User: The target is D-glycero-beta-D-manno-heptose-1,7-bisphosphate 7-phosphatase from Escherichia coli, and the binder is a 123-residue nanobody.

Target sequence: MAKSVPAIFLDRDGTINVDHGYVHEIDNFEFIDGVIDAMRELKKMGFALVVVTNQSGIARGKFTEAQFETLTEWMDWSLADRDVDLDGIYYCPHHPQGSVEEFRQVCDCRKPHPGMLLSARDYLHIDMAASYMVGDKLEDMQAAVAANVGTKVLVRTGKPITPEAENAADWVLNSLADLPQAIKKQQKPAQ

Starting nanobody: EVQLVESGGGVVQPGRSLRLSCAASGFTIRRYPMHWVRQAPGKGLEWIGNIGVLGFTDYNPSLKSLVTISRDDSTNTLYLQMNSLRAEDTAIYYCAREQHRFVINSGPDSLSWGKGTLVTVSS

The two are predicted to dock like this:
Amino acid sequence: MAKSVPAIFLDRDGTINVDHGYVHEIDNFEFIDGVIDAMRELKKMGFALVVVTNQSGIARGKFTEAQFETLTEWMDWSLADRDVDLDGIYYCPHHPQGSVEEFRQVCDCRKPHPGMLLSARDYLHIDMAASYMVGDKLEDMQAAVAANVGTKVLVRTGKPITPEAENAADWVLNSLADLPQAIKKQQKPAQ
Amino acid sequence: EVQLVESGGGVVQPGRSLRLSCAASGFTIRRYPMHWVRQAPGKGLEWIGNIGVLGFTDYNPSLKSLVTISRDDSTNTLYLQMNSLRAEDTAIYYCAREQHRFVINSGPDSLSWGKGTLVTVSS
């Protein structure tokens, strides 16, 4: 058996689903066009798929952890029904200025800290140097740098890209939907 | 309904090997991390190891050289191979499934347990 596997680390809001702000209900969860097909192709290419998401709405009292769990189970099932098996889902419910005392804290898991990525590395046996981080914000790129993820990919499907985020990224793509082909082009030697 | 049924226990002489099985139903075994845990008479629970969704195993360092965890996705069955059994390996052996496929940051994830199978190592 191989000793490790490469992964695609995925932000949720603005990468997998449309960022409507504090998305916590099934009726408000909208997959971005083409991302399910791209995720399926990435699995076929041999990557683990690992979701890593900041969910400060929990700490800010916008929705509960139970509501987040319900939506996440639905998302997981919906992807599996379309032949996309996620290999890990990691979230951070914390914020240092949160109104909900249980989740008001500074932590190691909230991006740009690498805690969720490192937990996935250890639990799933991920080859970080061969892995990709895909997100729409600077904090996604910074978490990936801190966790030694090999390629940082910034997408245009979420928050407007800042110059700082662009400088921190290795690639800028219009969408996660473009990632499989971008990887294949990089891997072909004389083409 | 999630069910885990362990089998393969019994009386075995010291120095022998034994393979335990855990038949899973109500879910697809490869989609959840799976664990083996044991409890010797009068003792607390001792974690043996796990196998993750990607097939990698992690073991209790004190048992690592003596045990191997595997699974057969086609039969939905988890296995524990134990070698060089000693009297101190006498215990009830449980398989267990993690409740969620995602990380719960508000507390430890709960486990769904099998009924256990007794292994008695007797000279």

Where do they meet?

Model: The site centers on the target strand from Ile89 to Tyr91, flanked by acidic residues such as Asp76 and Asp85, a patch around Tyr123 and His125, and the N-terminus. Numbering is sequential along each chain, with no antibody scheme. All structures and binding outcomes here are computed predictions, not experimental measurements.

User: What does V103F do in CDR3?

Model: It ranks about the same and is not kept. Like valine, the binder's Phe103 forms a backbone hydrogen bond with target Ile89 and rests against Tyr90. Small packing gains and losses elsewhere seem to cancel.

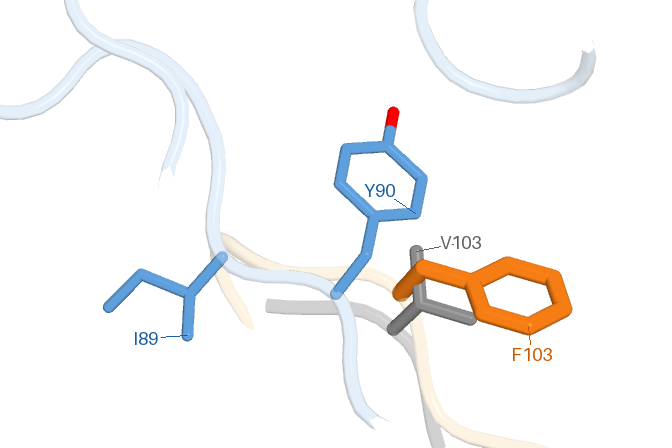
V103F is shown with the old side chain in gray, the new one in orange, and target Ile89 and Tyr90 in blue. The close-ups each come from a single predicted structure, whose polar contacts are dashed; the description keeps to bonds found in a majority of the models.

User: And E98D with V103R?

Model: Predicted binding is far weaker. In the parent sequence, CDR3's Glu98 hydrogen-bonds to target Tyr123, while Val103 lies along the target strand. The variant cannot be placed reliably, so its contacts are unknown and neither mutation can be singled out.

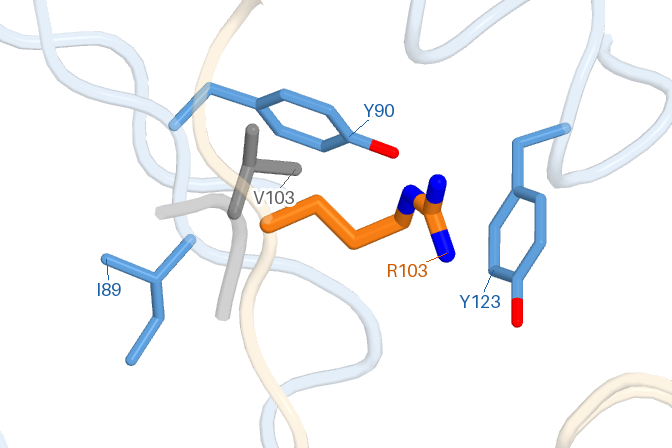
V103R is shown with target Ile89, Tyr90 and Tyr123.

User: What about E98D alone?

Model: It also ranks far worse, again without a trustworthy pose. Aspartate keeps the charge but is one carbon shorter, so in this sequence it may struggle to reach target Tyr123. The starting design remains the parent sequence.

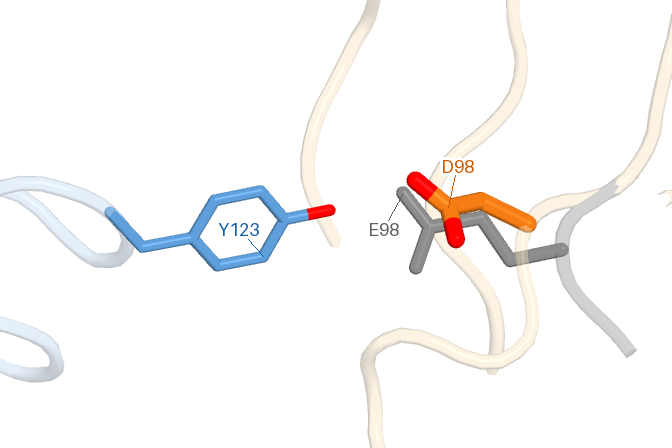
E98D is shown with target Tyr123.

User: How does R30S in CDR1 fare?

Model: It ranks lower and is dropped. The binder's Arg30 forms a salt bridge with target Asp85, whereas serine finds no lasting contact. A long, positive side chain appears to suit this acidic loop.

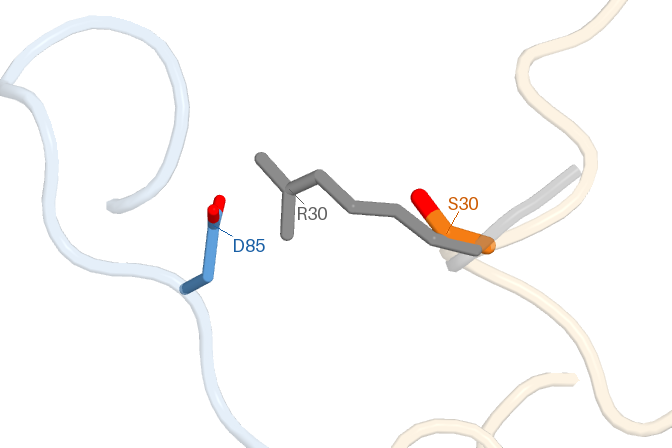
R30S is shown with target Asp85.

User: What happens with P33G and S106N?

Model: The calculation favors this variant, which becomes the parent sequence. In CDR1, Pro33 sits against target Tyr123, while glycine only grazes it. In CDR3, Ser106 hydrogen-bonds to target Glu65 and touches target Phe103, while asparagine lies against target Cys109 instead.

The binder also gains packing from Arg101 onto target Asp76 and from Ile104 onto target Tyr91. CDR3 may be settling more closely, but the credit cannot be divided between the mutations.

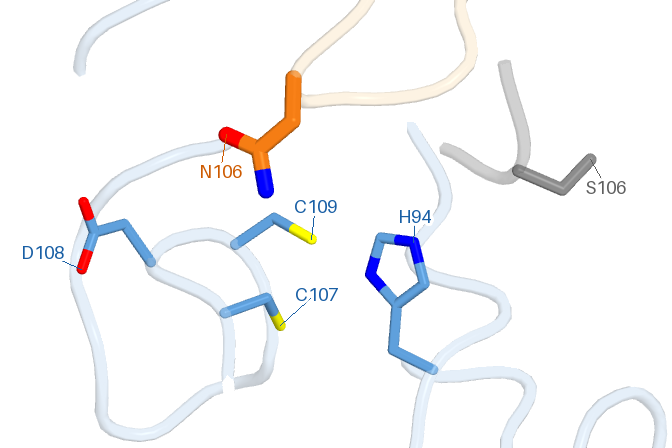
S106N is shown with target His94, Cys107, Asp108 and Cys109, with the old binder laid onto the new pose.

User: How about D58Y with R101Y?

Model: That variant ranks far lower and is set aside. In the parent sequence, CDR2's Asp58 hydrogen-bonds to target His125, and CDR3's Arg101 makes a salt bridge to target Asp76 and a hydrogen bond to the Leu86 backbone. Tyrosine cannot supply that salt bridge, but with paired mutations and no dependable pose, the cause is uncertain.

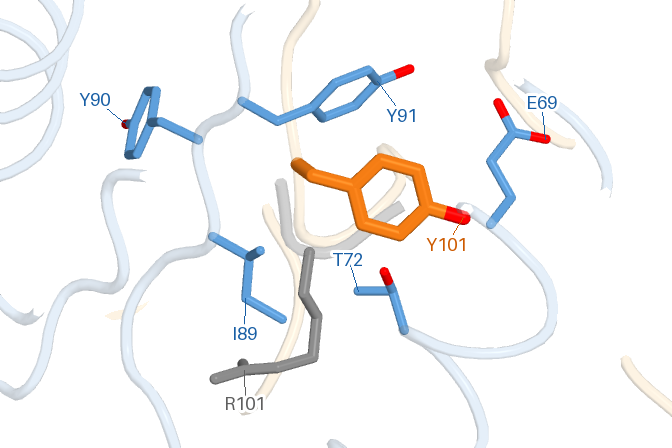
R101Y is shown with target Glu69, Thr72 and Ile89 to Tyr91, with the old binder laid onto the new pose.

User: What do F56Y and I104P give?

Model: Weaker predicted binding, so the parent sequence stays. CDR2's Phe56 lies against target Met1 through Ser4 and His125, and tyrosine loses the Lys3 and Ser4 contacts. The binder's Pro104 meets target Tyr91 as isoleucine does. The lost contacts point toward position 56, though this pair cannot establish that.

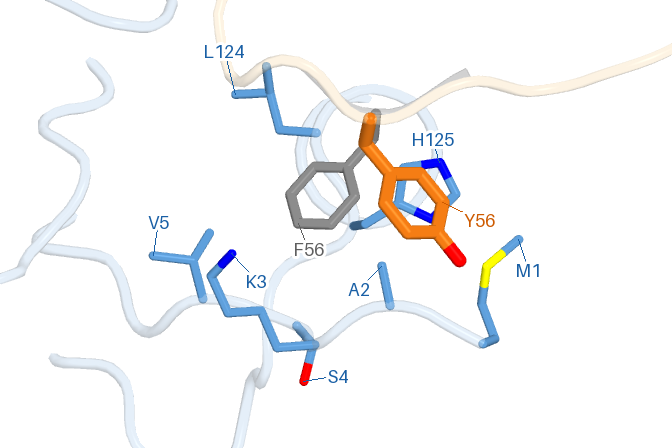
F56Y is shown with target Met1 to Val5, Leu124 and His125.

User: And G52A together with N105H?

Model: The pair is disfavored by the calculation and is not kept. In CDR2, Ala52 presses on target Tyr123, which glycine only brushes. In CDR3, His105 hydrogen-bonds to target Glu65 and contacts target Pro93, His94 and Phe103, but lacks Asn105's backbone hydrogen bond to target Tyr91.

The binder's Arg30, Val53 and Asp58 also lose their respective contacts with target Asp85, Asp87 and His125. The added bulk may shift the nanobody, buying local contacts at a cost elsewhere.

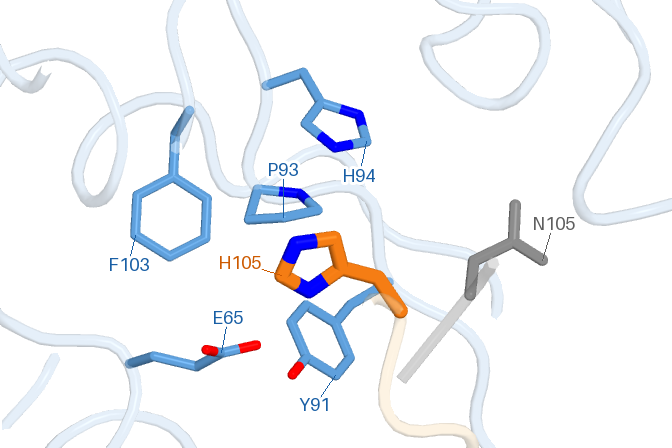
N105H is shown with target Glu65, Tyr91, Pro93, His94 and Phe103, with the old binder laid onto the new pose.

User: What about I104P with N105G?

Model: Predicted binding is stronger, and both mutations join the parent sequence. The contacts do not explain why: binder position 104 still rests on target Tyr91, and position 105 still bonds to its backbone. Proline restricts the backbone while glycine permits unusual angles, so together they may suit the loop's bound shape.

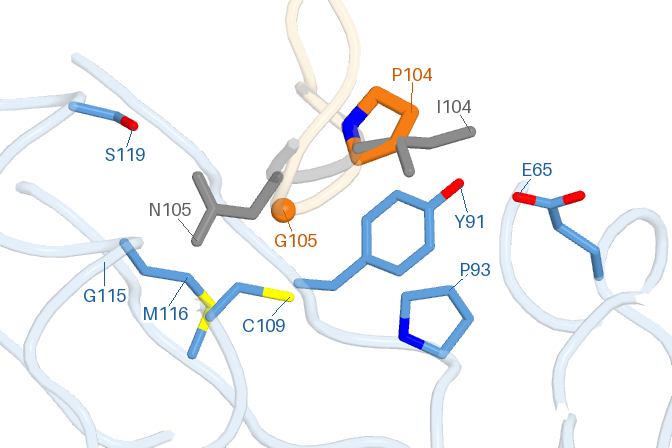
I104P and N105G are shown with target residues including Glu65, Tyr91, Pro93 and Cys109.

User: How does F56Y with E98D compare?

Model: It ranks worse, leaving the parent sequence unchanged. Tyr56 loses Phe56's contacts with target Ala2, Ser4 and Val5, and the binder's Leu54 comes away from target Leu124. Asp98 keeps the hydrogen bond to target Tyr123 without glutamate's packing, and the binder's His35 gains a hydrogen bond to that tyrosine.

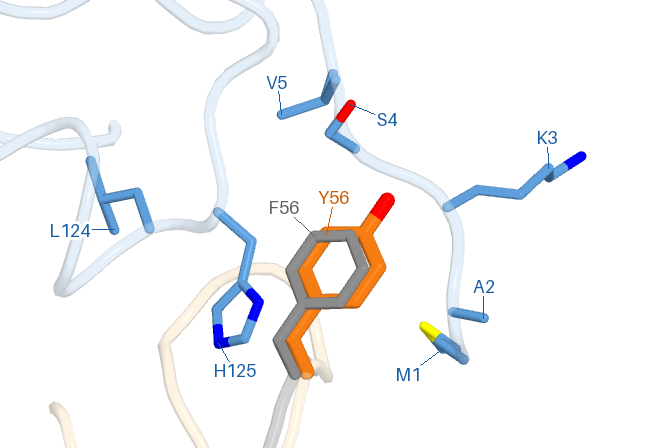
F56Y is shown beside the target's N-terminal residues, Leu124 and His125.

User: What does P104V do?

Model: The ranking is essentially unchanged, so proline stays. Valine keeps the contact with target Tyr91 and adds one with Pro93, but the extra packing brings no clear predicted advantage.

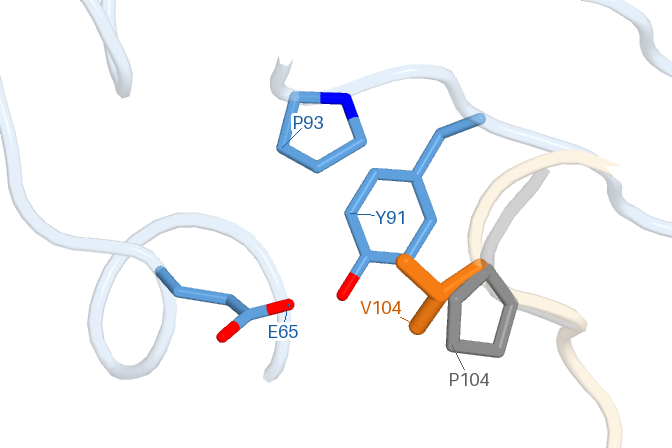
P104V is shown with target Glu65, Tyr91 and Pro93.

User: And V103R with N106D?

Model: This variant is strongly disfavored by the calculation and is dropped. Arg103 gains a salt bridge to target Glu65 and packing against Tyr91 and Pro93. It keeps the backbone bond to target Ile89, but loses valine's backbone bond to Tyr91 and its contact with Tyr90. Asp106 has no stable partner, where asparagine skims the target around Cys109.

The binder's Glu98 also loses target Tyr123. The new salt bridge apparently cannot offset these disruptions, though either mutation could contribute to them.

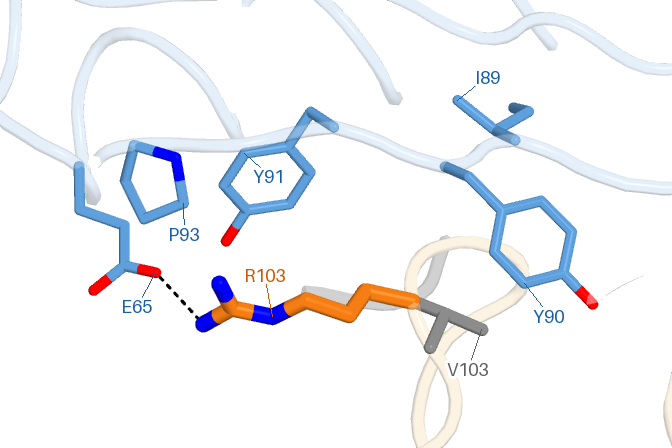
V103R is shown with target Glu65, Ile89, Tyr90, Tyr91 and Pro93.

User: What does E98D alone do in the current parent sequence?

Model: It ranks slightly higher and is carried forward. Asp98 gives up packing against target Tyr123 but keeps the hydrogen bond. The binder's His35 also bonds to that tyrosine, and Asp58 gains packing against target His125.

The same mutation ranks far worse in the starting design, so its effect depends on context. Perhaps Gly33 leaves room for target Tyr123 to approach a shorter side chain, but no variant isolates that. This result also implicates F56Y in the lower ranking of F56Y with E98D.

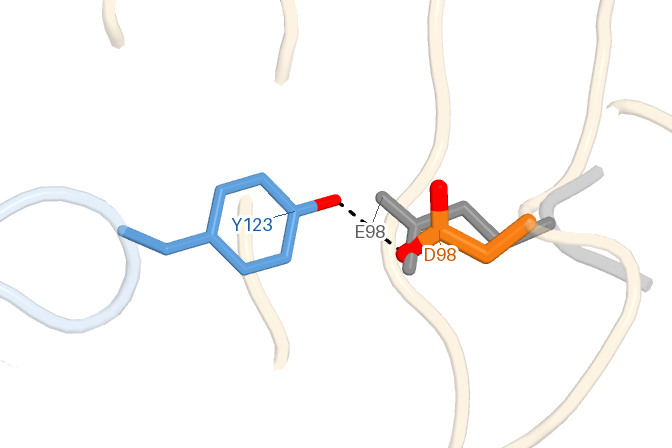
E98D is shown beside target Tyr123.

User: What about F56T with D58E?

Model: Predicted binding is far weaker, and neither mutation is kept. In the parent sequence, Phe56 spans the target's N-terminus and His125, while Asp58 hydrogen-bonds to that histidine. Threonine removes the ring and glutamate lengthens the acid. Either might disturb this patch, but the pose is too uncertain to tell.

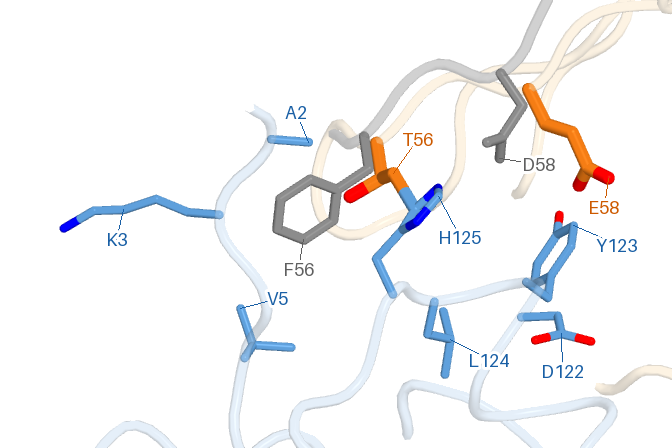
F56T and D58E are shown with target Ala2, Lys3, Val5 and Asp122 to His125.

User: Which design ranks best overall?

Model: The one carrying P33G, E98D, I104P, N105G and S106N. It ranks far better than the start, and its interface is predicted with confidence.

Final nanobody: EVQLVESGGGVVQPGRSLRLSCAASGFTIRRYGMHWVRQAPGKGLEWIGNIGVLGFTDYNPSLKSLVTISRDDSTNTLYLQMNSLRAEDTAIYYCARDQHRFVPGNGPDSLSWGKGTLVTVSS

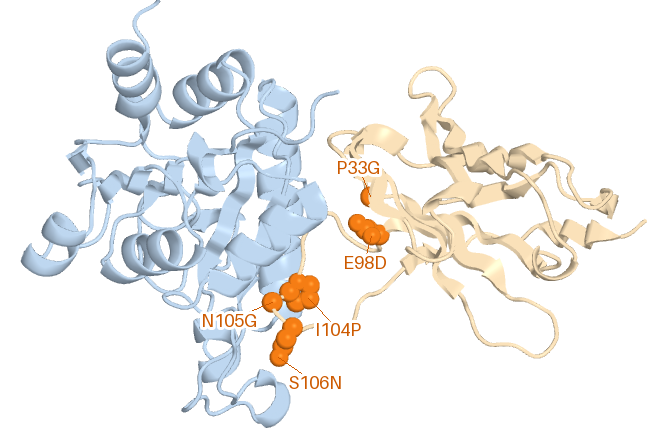
The final complex is shown with the target in pale blue, the binder in pale orange, and side chains that differ from the start as orange spheres.

User: What does this target want from a binder?

Model: The predictions favor a CDR3 that pairs its backbone with target Ile89 and Tyr91 through binder positions 103 and 105. A hydrophobic residue suits 103, followed by proline or valine at 104 together with glycine at 105. Alongside, the binder's Phe102 lies against the target helix around Thr72, though no variant tests it.

Around that core, they favor binder arginines at 30 and 101 facing target Asp85 and Asp76, accompanied by the untested Arg31. Target Tyr123 takes a hydrogen bond from an acid at binder position 98, whose preferred length depends on the surrounding sequence. Target His125 is met by the binder's Phe56 and Asp58.

The predictions argue against serine at 30 and tyrosine at 56. Variants with arginine at 103, added bulk at 52 and 105, or replacements for Asp58 and Arg101 also rank lower, although that evidence comes only from paired mutations.